The target was a flagellar FlbD family protein from Actinomycetota: MITVTRRNGTTFALNPDLIERVEATPDTVVTLVSGTKYVVAESVDDIVAKVCHFRAAVLTASTSPHAAPAPPVRLHSISTTTER

The starting binder was an antibody Fv: VH: EVQLQESGPSLVKPSQTLSLTCSVTGDSVTSNFWSWIRKFPGNKLEYMGYISSDGNTKYHPSLKSRISITRDTSKNQYYLQLNSVTTEDTATYYCARLIKEYWGQGTSVTVSS VL: DIVLTQSPATLSVTPGDSVSLSCRASQSIFDQVHWYQQKSHESPRLLIKYDFMLNSGIPSRFSGSGSGTDFTLSINSVETEDFGMYFCQQHLENLFTFGGGTKLEIK

Predicted complex (target, then binder):
Amino acid sequence: MITVTRRNGTTFALNPDLIERVEATPDTVVTLVSGTKYVVAESVDDIVAKVCHFRAAVLTASTSPHAAPAPPVRLHSISTTTER
Amino acid sequence: EVQLQESGPSLVKPSQTLSLTCSVTGDSVTSNFWSWIRKFPGNKLEYMGYISSDGNTKYHPSLKSRISITRDTSKNQYYLQLNSVTTEDTATYYCARLIKEYWGQGTSVTVSS
Amino acid sequence: DIVLTQSPATLSVTPGDSVSLSCRASQSIFDQVHWYQQKSHESPRLLIKYDFMLNSGIPSRFSGSGSGTDFTLSINSVETEDFGMYFCQQHLENLFTFGGGTKLEIK
């Protein structure tokens, strides 16, 4: 999950796997694969950095010496297809 | 290039209302979040509140009975009013843009008889 | 209310030392922490946003880390221009509270 801030200052957690695209028009708009749109306070670059940081943290946790082995990843079972 | 400049009185008497203006150039007060922050003697910072792009305000709970943040879009200014001041309101007051952060230079306000 | 506790209150170091400044939140604030530097007679300067992101124009010797309630600002090889006040700020709720600050001073 990543945290994003609405224009009214309220913060919520967003599943980055549901993001279709992020664009500035001139406000930052996060468009979900569902078609839902959020106008957020963070810049496009901020959102990209948060997503990258989240993905890096997931990878680091899966390679920890004390972590249980992650189950095999199946693209059809845990992720969206590339055509989404 | 954005610039923020605070203006207002440097001395206010107890029980009066402190009124400050932030003049904004290089951006619109109808975009982003426009904040007031103060720094007390002893180097403590307090976030007082903001006005958002849609005109909604949020205030620090300890101030919400005394504070008002407003704007004038035609002048591209936003304002702080703090009612019923005491000597404990003596501070340097800053206006600031929250997203793509930028601070004014600050204005020193003394509350004294 | 979310309380941010910064420690130590004062940290005396020699230029070239590496240091870590602590900020602890009274409840989980996720990654909603910013770090500011304030030198004498200057406005605060944003160093780190959202726990880990280095703000534009800030030297790479500054870094932020943490999770939930415990956050750290690290300065790798302190330079003479780094002395001053450091504040953390939470951005989780509309209460954008600051910590009490850490003074970084020359030994």

The site combined the target's Thr3 to Thr11 strands and turn, a loop at Ala41 and Glu42, and a helix bearing Asp46, Ala49, Lys50 and His53. Binder residues are labelled heavy or light and numbered sequentially along each chain; unlabelled residues belong to the target. All structures and binding changes came from computation, and none was measured experimentally. Each round started from the best design so far, the template.

Round 1 changed heavy Tyr50 to Trp in CDR-H2, where the tyrosine hydrogen-bonded to the Asn8 backbone. Predicted binding was reduced. The variant could not be placed reliably; tryptophan's greater bulk and missing hydroxyl probably suited the turn less well.

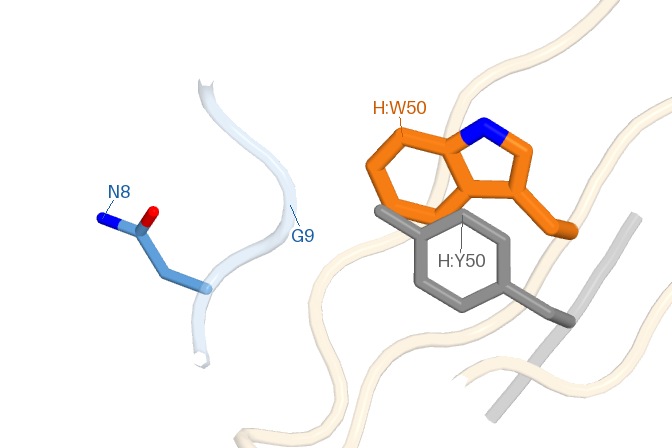
Heavy Tyr50 (gray) to Trp (orange), with target Asn8 and Gly9 in blue. Dashes in these pictures mark polar contacts in a single prediction; the text goes by what most predictions agree on, which may be fewer bonds.

Round 2 changed light Leu92 to Tyr in CDR-L3, where the leucine only grazed Thr11. Predicted binding improved, and this became the template. The tyrosine packed against Thr11 and formed a backbone hydrogen bond with it, while light Tyr50 gained contact with Asp46. The broader ring may have covered the strand better.

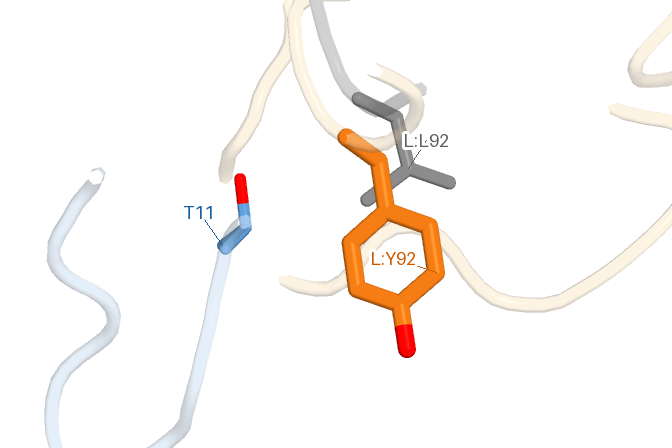
Light Leu92 to Tyr, beside target Thr11.

Round 3 combined light Phe30 to Ser with light Leu95 to Thr. The phenylalanine, in CDR-L1, rested on Thr3; the leucine, in CDR-L3, had no stable contact. The pair gave a better predicted binder and was carried forward. Light Ser30 hydrogen-bonded to Thr3 in place of light Asp31 and Gln32, while light Thr95 stayed off the target. Light His91 gained contacts with Thr5 and Gly9, and light Glu93 a backbone bond with Thr11. A small polar partner for Thr3 may have let CDR-L3 settle, though neither substitution was tested alone.

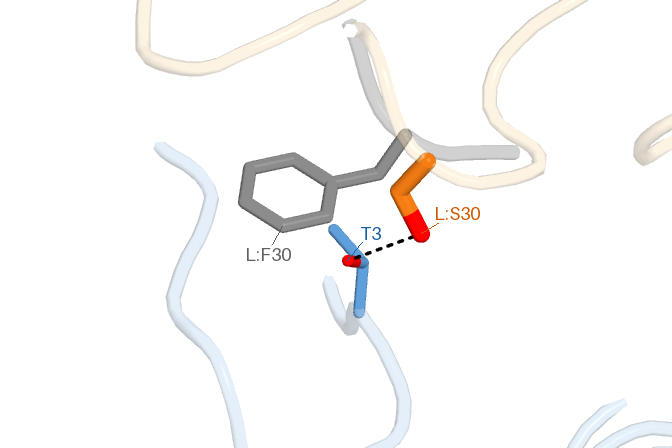
Light Phe30 to Ser, beside target Thr3.

Round 4 paired heavy Ser52 to Thr with heavy Lys100 to Leu. The serine lay against Asn8 and the lysine, in CDR-H3, against Ser43. Predicted binding fell sharply. The threonine still met Asn8, but the leucine made no lasting contact. Heavy Ile99 left Ala41, and hydrogen bonds to the Arg7 and Gly9 backbones disappeared. These losses apparently outweighed a new salt bridge from heavy Asp54 to Arg7.

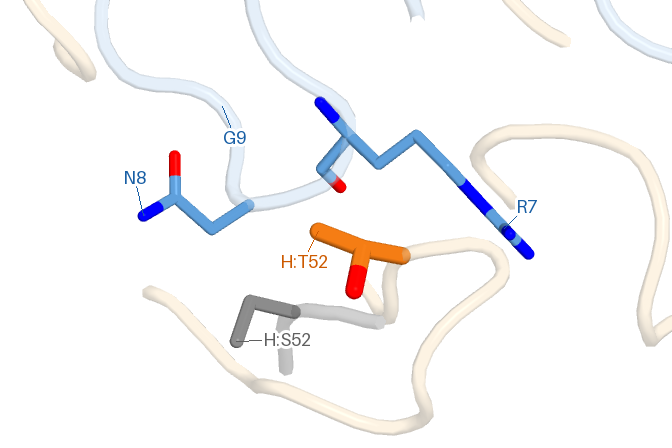
Heavy Ser52 to Thr, with target Arg7, Asn8 and Gly9.

Round 5 changed heavy Ser53 to Pro and heavy Ile99 to Pro. The serine touched Arg7 and hydrogen-bonded to its backbone; the isoleucine covered Ala41 and Glu42. This was a poorer predicted binder. The pose shifted, heavy Pro53 kept only the packing, and heavy Pro99 lost hold of the target. Heavy Tyr50 also lost its bond to Asn8. Either proline could have distorted its loop.

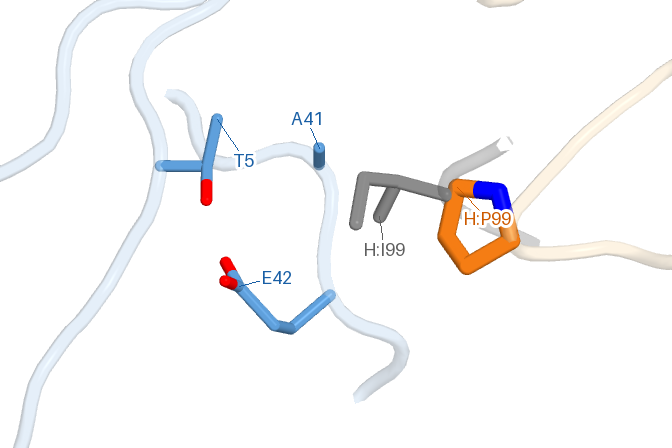
Heavy Ile99 to Pro, with target Thr5, Ala41 and Glu42.

Round 6 combined light Ser30 to Arg with light His91 to Glu. The serine bonded to Thr3, while the histidine packed against Thr5 and bonded to the Gly9 backbone. The pair was predicted to impair binding severely. No dependable pose emerged, so it was only an inference that charged groups suited these uncharged strand residues poorly.

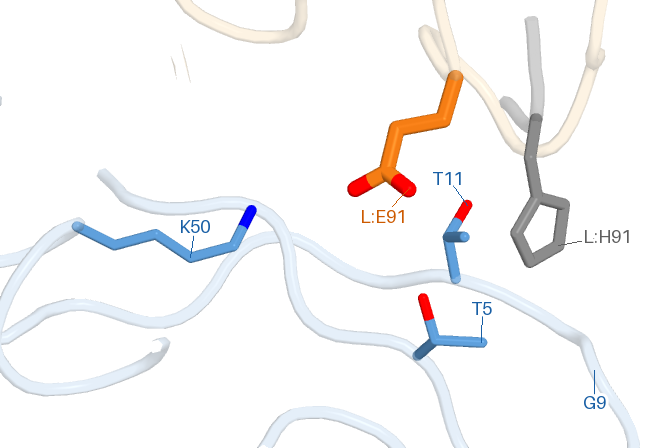
Light His91 to Glu, with target Thr5, Gly9, Thr11 and Lys50.

Round 7 tested heavy Ser53 to Pro alone, at the CDR-H2 contact with Arg7. Predicted binding was reduced. Proline touched Arg7 but could not donate the hydrogen bond. As in round 5, contacts with Asn8, Ser43 and Thr5 were lost while heavy Asp54 gained a salt bridge to Arg7, so this proline sufficed for those changes.

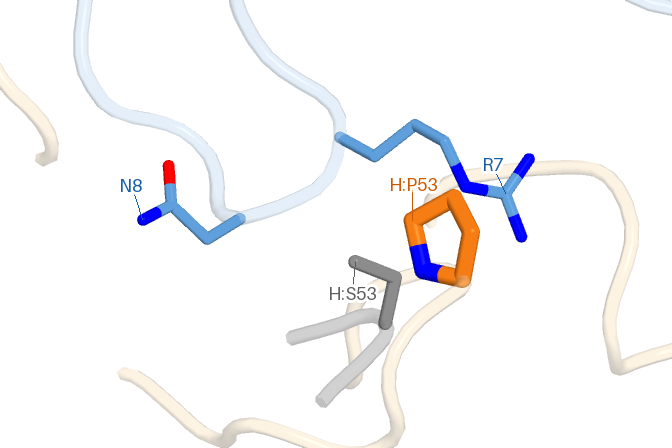
Heavy Ser53 to Pro, beside target Arg7 and Asn8.

Round 8 changed light His91 to Leu, replacing the ring that met Thr5 and Gly9. The result was a far poorer predicted binder, with an uncertain placement. Leucine's side chain cannot hydrogen-bond, and together with round 6 this suggested a preference for a compact polar ring.

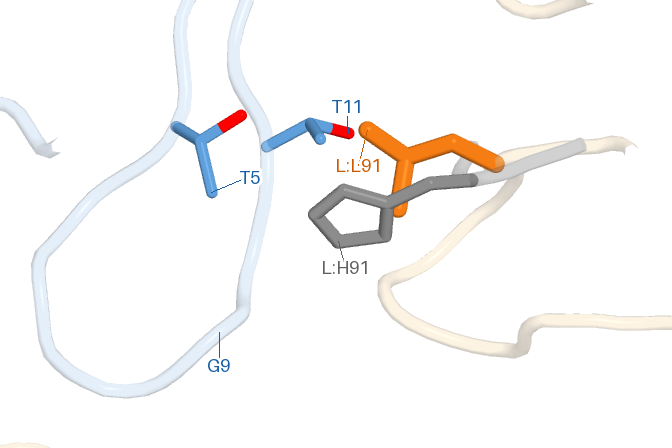
Light His91 to Leu, overlaid on the template pose, with target Thr5, Gly9 and Thr11.

Round 9 changed heavy Lys100 to Gly, at the contact with Ser43. Predicted binding was greatly reduced, and the complex had no trustworthy arrangement. One lost contact hardly explained so much; glycine may also have loosened CDR-H3. Leucine had failed to keep that contact in round 4, so lysine's reach or charge might have mattered too.

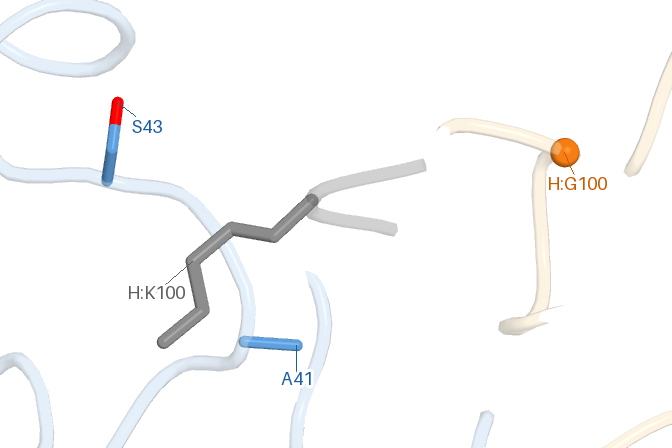
Heavy Lys100 to Gly, overlaid on the template pose, with target Ala41 and Ser43.

Round 10 paired heavy Thr30 to Arg with light Tyr50 to Asn. The threonine, in CDR-H1, brushed Arg7; the tyrosine, in CDR-L2, lay across Glu42, Asp46 and Lys50. Predicted binding dropped steeply, and new contacts could not be assigned. Losing the ring or placing a positive charge near Arg7 could each have contributed.

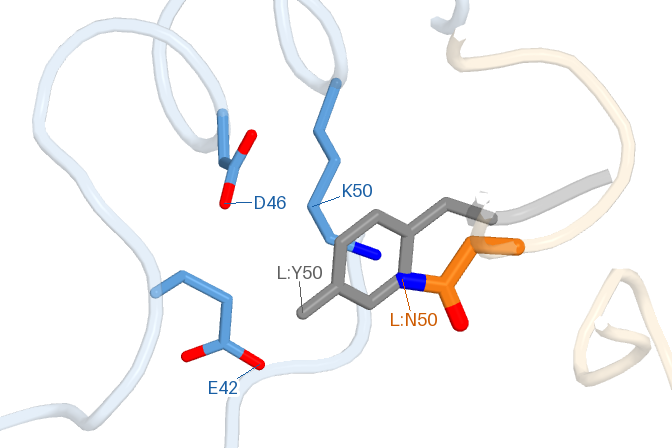
Light Tyr50 to Asn, with target Glu42, Asp46 and Lys50.

Round 11 made a single substitution, light Tyr50 to Ile, against the same three charged residues. It was predicted to impair binding greatly, and no pose was convincing. A branched aliphatic group probably could not replace a flat, polar-tipped ring spanning the target's loop and helix.

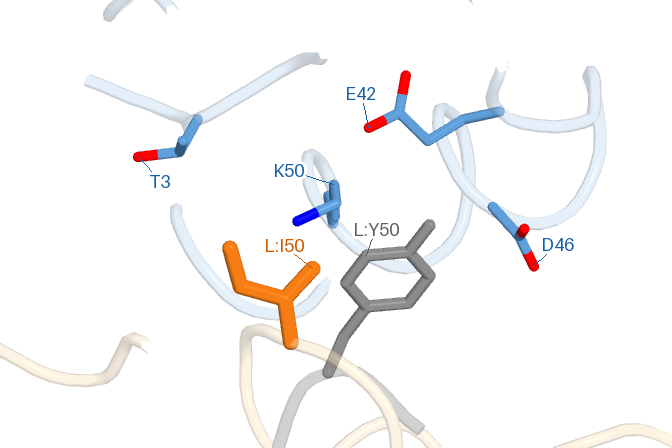
Light Tyr50 to Ile, overlaid on the template pose, with target Glu42, Asp46 and Lys50.

Round 12 changed heavy Ser53 to Asn, again at the bond to the Arg7 backbone. Predicted binding was much reduced. The binder shifted, leaving asparagine scarcely in reach of Arg7. Heavy Phe33 lost Gly9, and heavy Tyr50 and Ser52 lost Asn8, although the light chain gained contacts with Thr5, Thr11 and Lys50. The larger side chain seemed to dislodge the heavy chain from the turn.

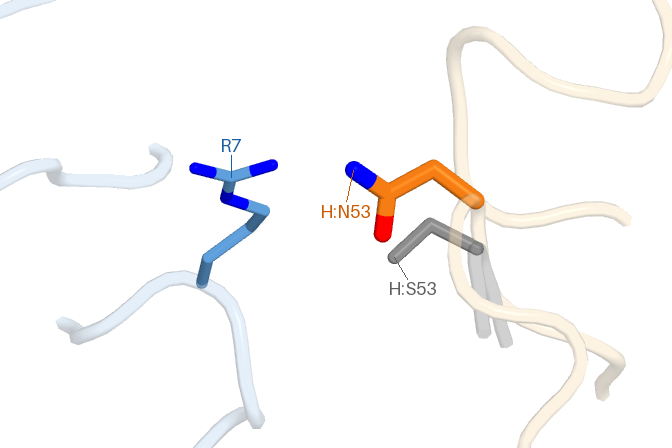
Heavy Ser53 to Asn, with the template overlaid on the new pose, beside target Arg7.

Round 13 combined light Tyr50 to Leu with light Glu93 to Leu. The tyrosine spanned Glu42, Asp46 and Lys50, and the glutamate made backbone hydrogen bonds with Thr11. This gave a much poorer predicted binder without a reliable pose. Loss of the aromatic ring was again a plausible cause, though the second substitution's share was unknown.

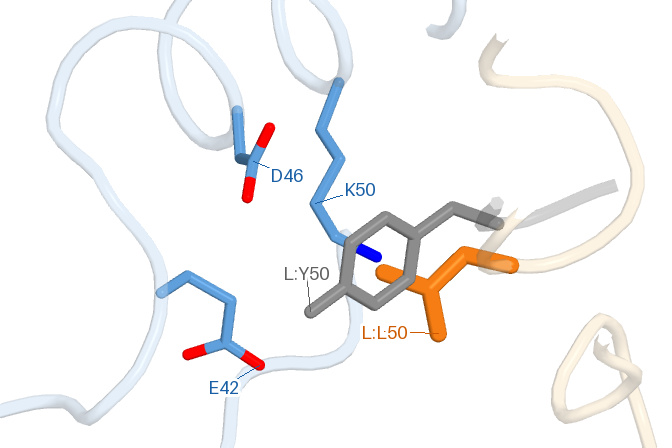
Light Tyr50 to Leu, overlaid on the template pose, with target Glu42, Asp46 and Lys50.

Round 14 changed heavy Ser53 to Thr and light Gln32 to Phe, whose original side chains met Arg7 and Thr3, respectively. Predicted binding was strongly reduced, and the binder's position was unresolved. Added bulk at either site may have crowded the interface.

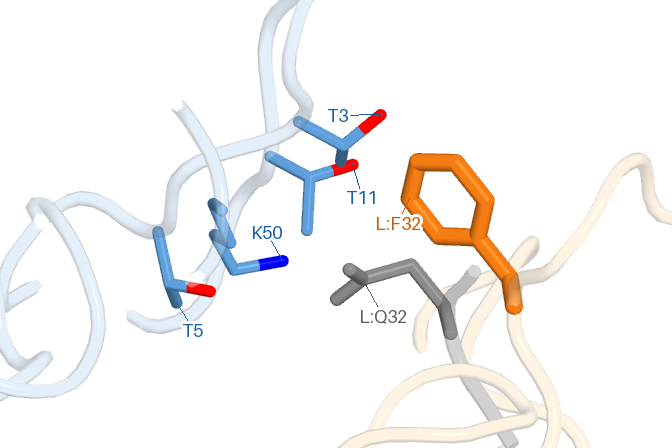
Light Gln32 to Phe, overlaid on the template pose, with target Thr3, Thr5, Thr11 and Lys50.

Round 15 paired heavy Asn32 to Leu in CDR-H1 with light Asn94 to Gln in CDR-L3. The first asparagine skimmed Arg7 and Ala41, the second Gly9 and Thr10. Predicted binding improved, and both substitutions entered the template. The leucine packed against Ala41, while the glutamine lay on Gly9 and Thr10 and hydrogen-bonded to the Asn8 backbone. Heavy Ser53 lost Arg7 and light His91 lost Thr5, so those contacts alone did not explain the earlier sensitivity of these positions. Leucine's nonpolar surface and glutamine's extra reach may both have helped.

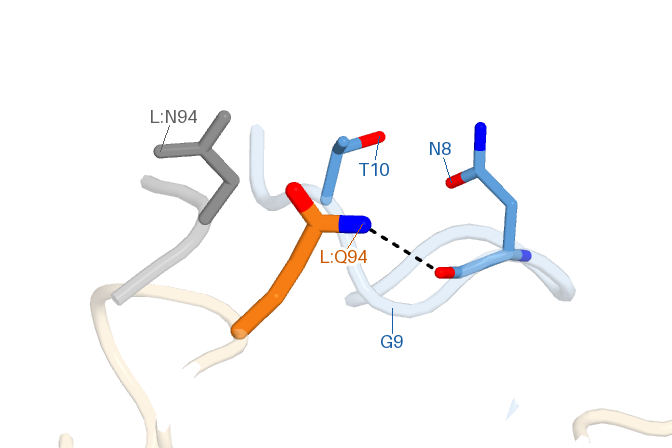
Light Asn94 to Gln, with target Asn8, Gly9 and Thr10.

Round 16 changed light Phe96 to Arg in CDR-L3, where the ring had marginal contact with Gly9. Predicted binding was reduced. Arginine found no steady target partner, and the contacts explained little; its charge may have disturbed packing between the heavy and light chains.

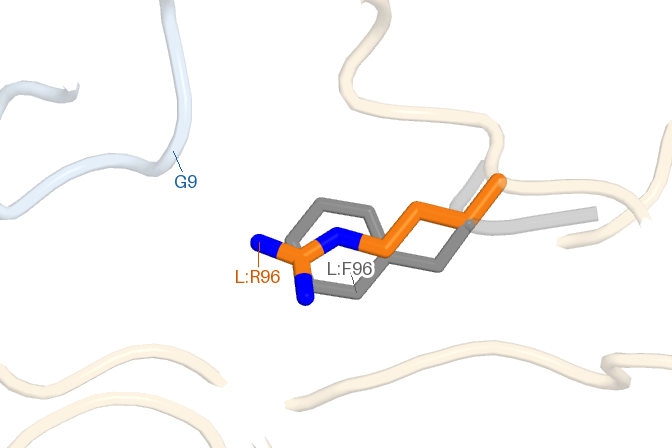
Light Phe96 to Arg, near target Gly9.

The best design came from round 15 and was a far better predicted binder than the start, with a confidently modelled interface. It carried heavy Leu32 and light Ser30, Tyr92, Gln94 and Thr95: VH: EVQLQESGPSLVKPSQTLSLTCSVTGDSVTSLFWSWIRKFPGNKLEYMGYISSDGNTKYHPSLKSRISITRDTSKNQYYLQLNSVTTEDTATYYCARLIKEYWGQGTSVTVSS VL: DIVLTQSPATLSVTPGDSVSLSCRASQSISDQVHWYQQKSHESPRLLIKYDFMLNSGIPSRFSGSGSGTDFTLSINSVETEDFGMYFCQQHYEQTFTFGGGTKLEIK

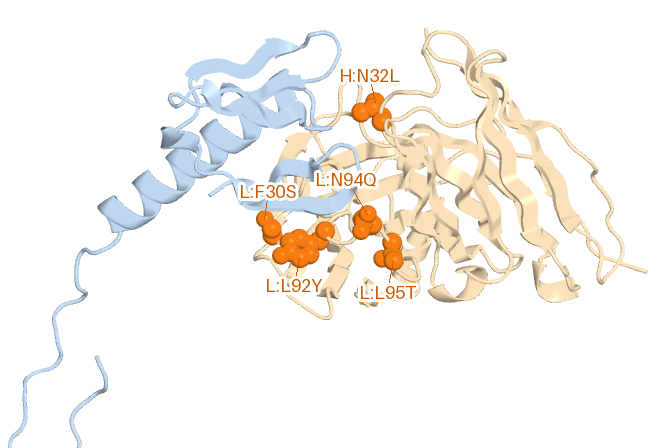
The final complex, with the target pale blue, the binder pale orange and substituted side chains as orange spheres.

At the target's helix, the predictions favored an aromatic light Tyr50 across Glu42, Asp46 and Lys50. It was accompanied by hydrophobic light Phe52 and Met53 around Ala49, and by salt bridges from light Asp31 to Lys50 and light Lys49 to Asp46. Along the strands and turn, they favored uncharged hydrogen-bonding residues: light Ser30 at Thr3, light Tyr92 at Thr11, and light Gln94 and heavy Tyr50 at the Asn8 backbone. Around Ala41, the preferred design had nonpolar heavy Leu32, Phe33 and Ile99. The predictions also favored keeping a small heavy Ser53, a long heavy Lys100 and the ring of light His91. They argued against proline or added bulk in CDR-H2, a nonaromatic residue at light position 50, and arginine at light position 96.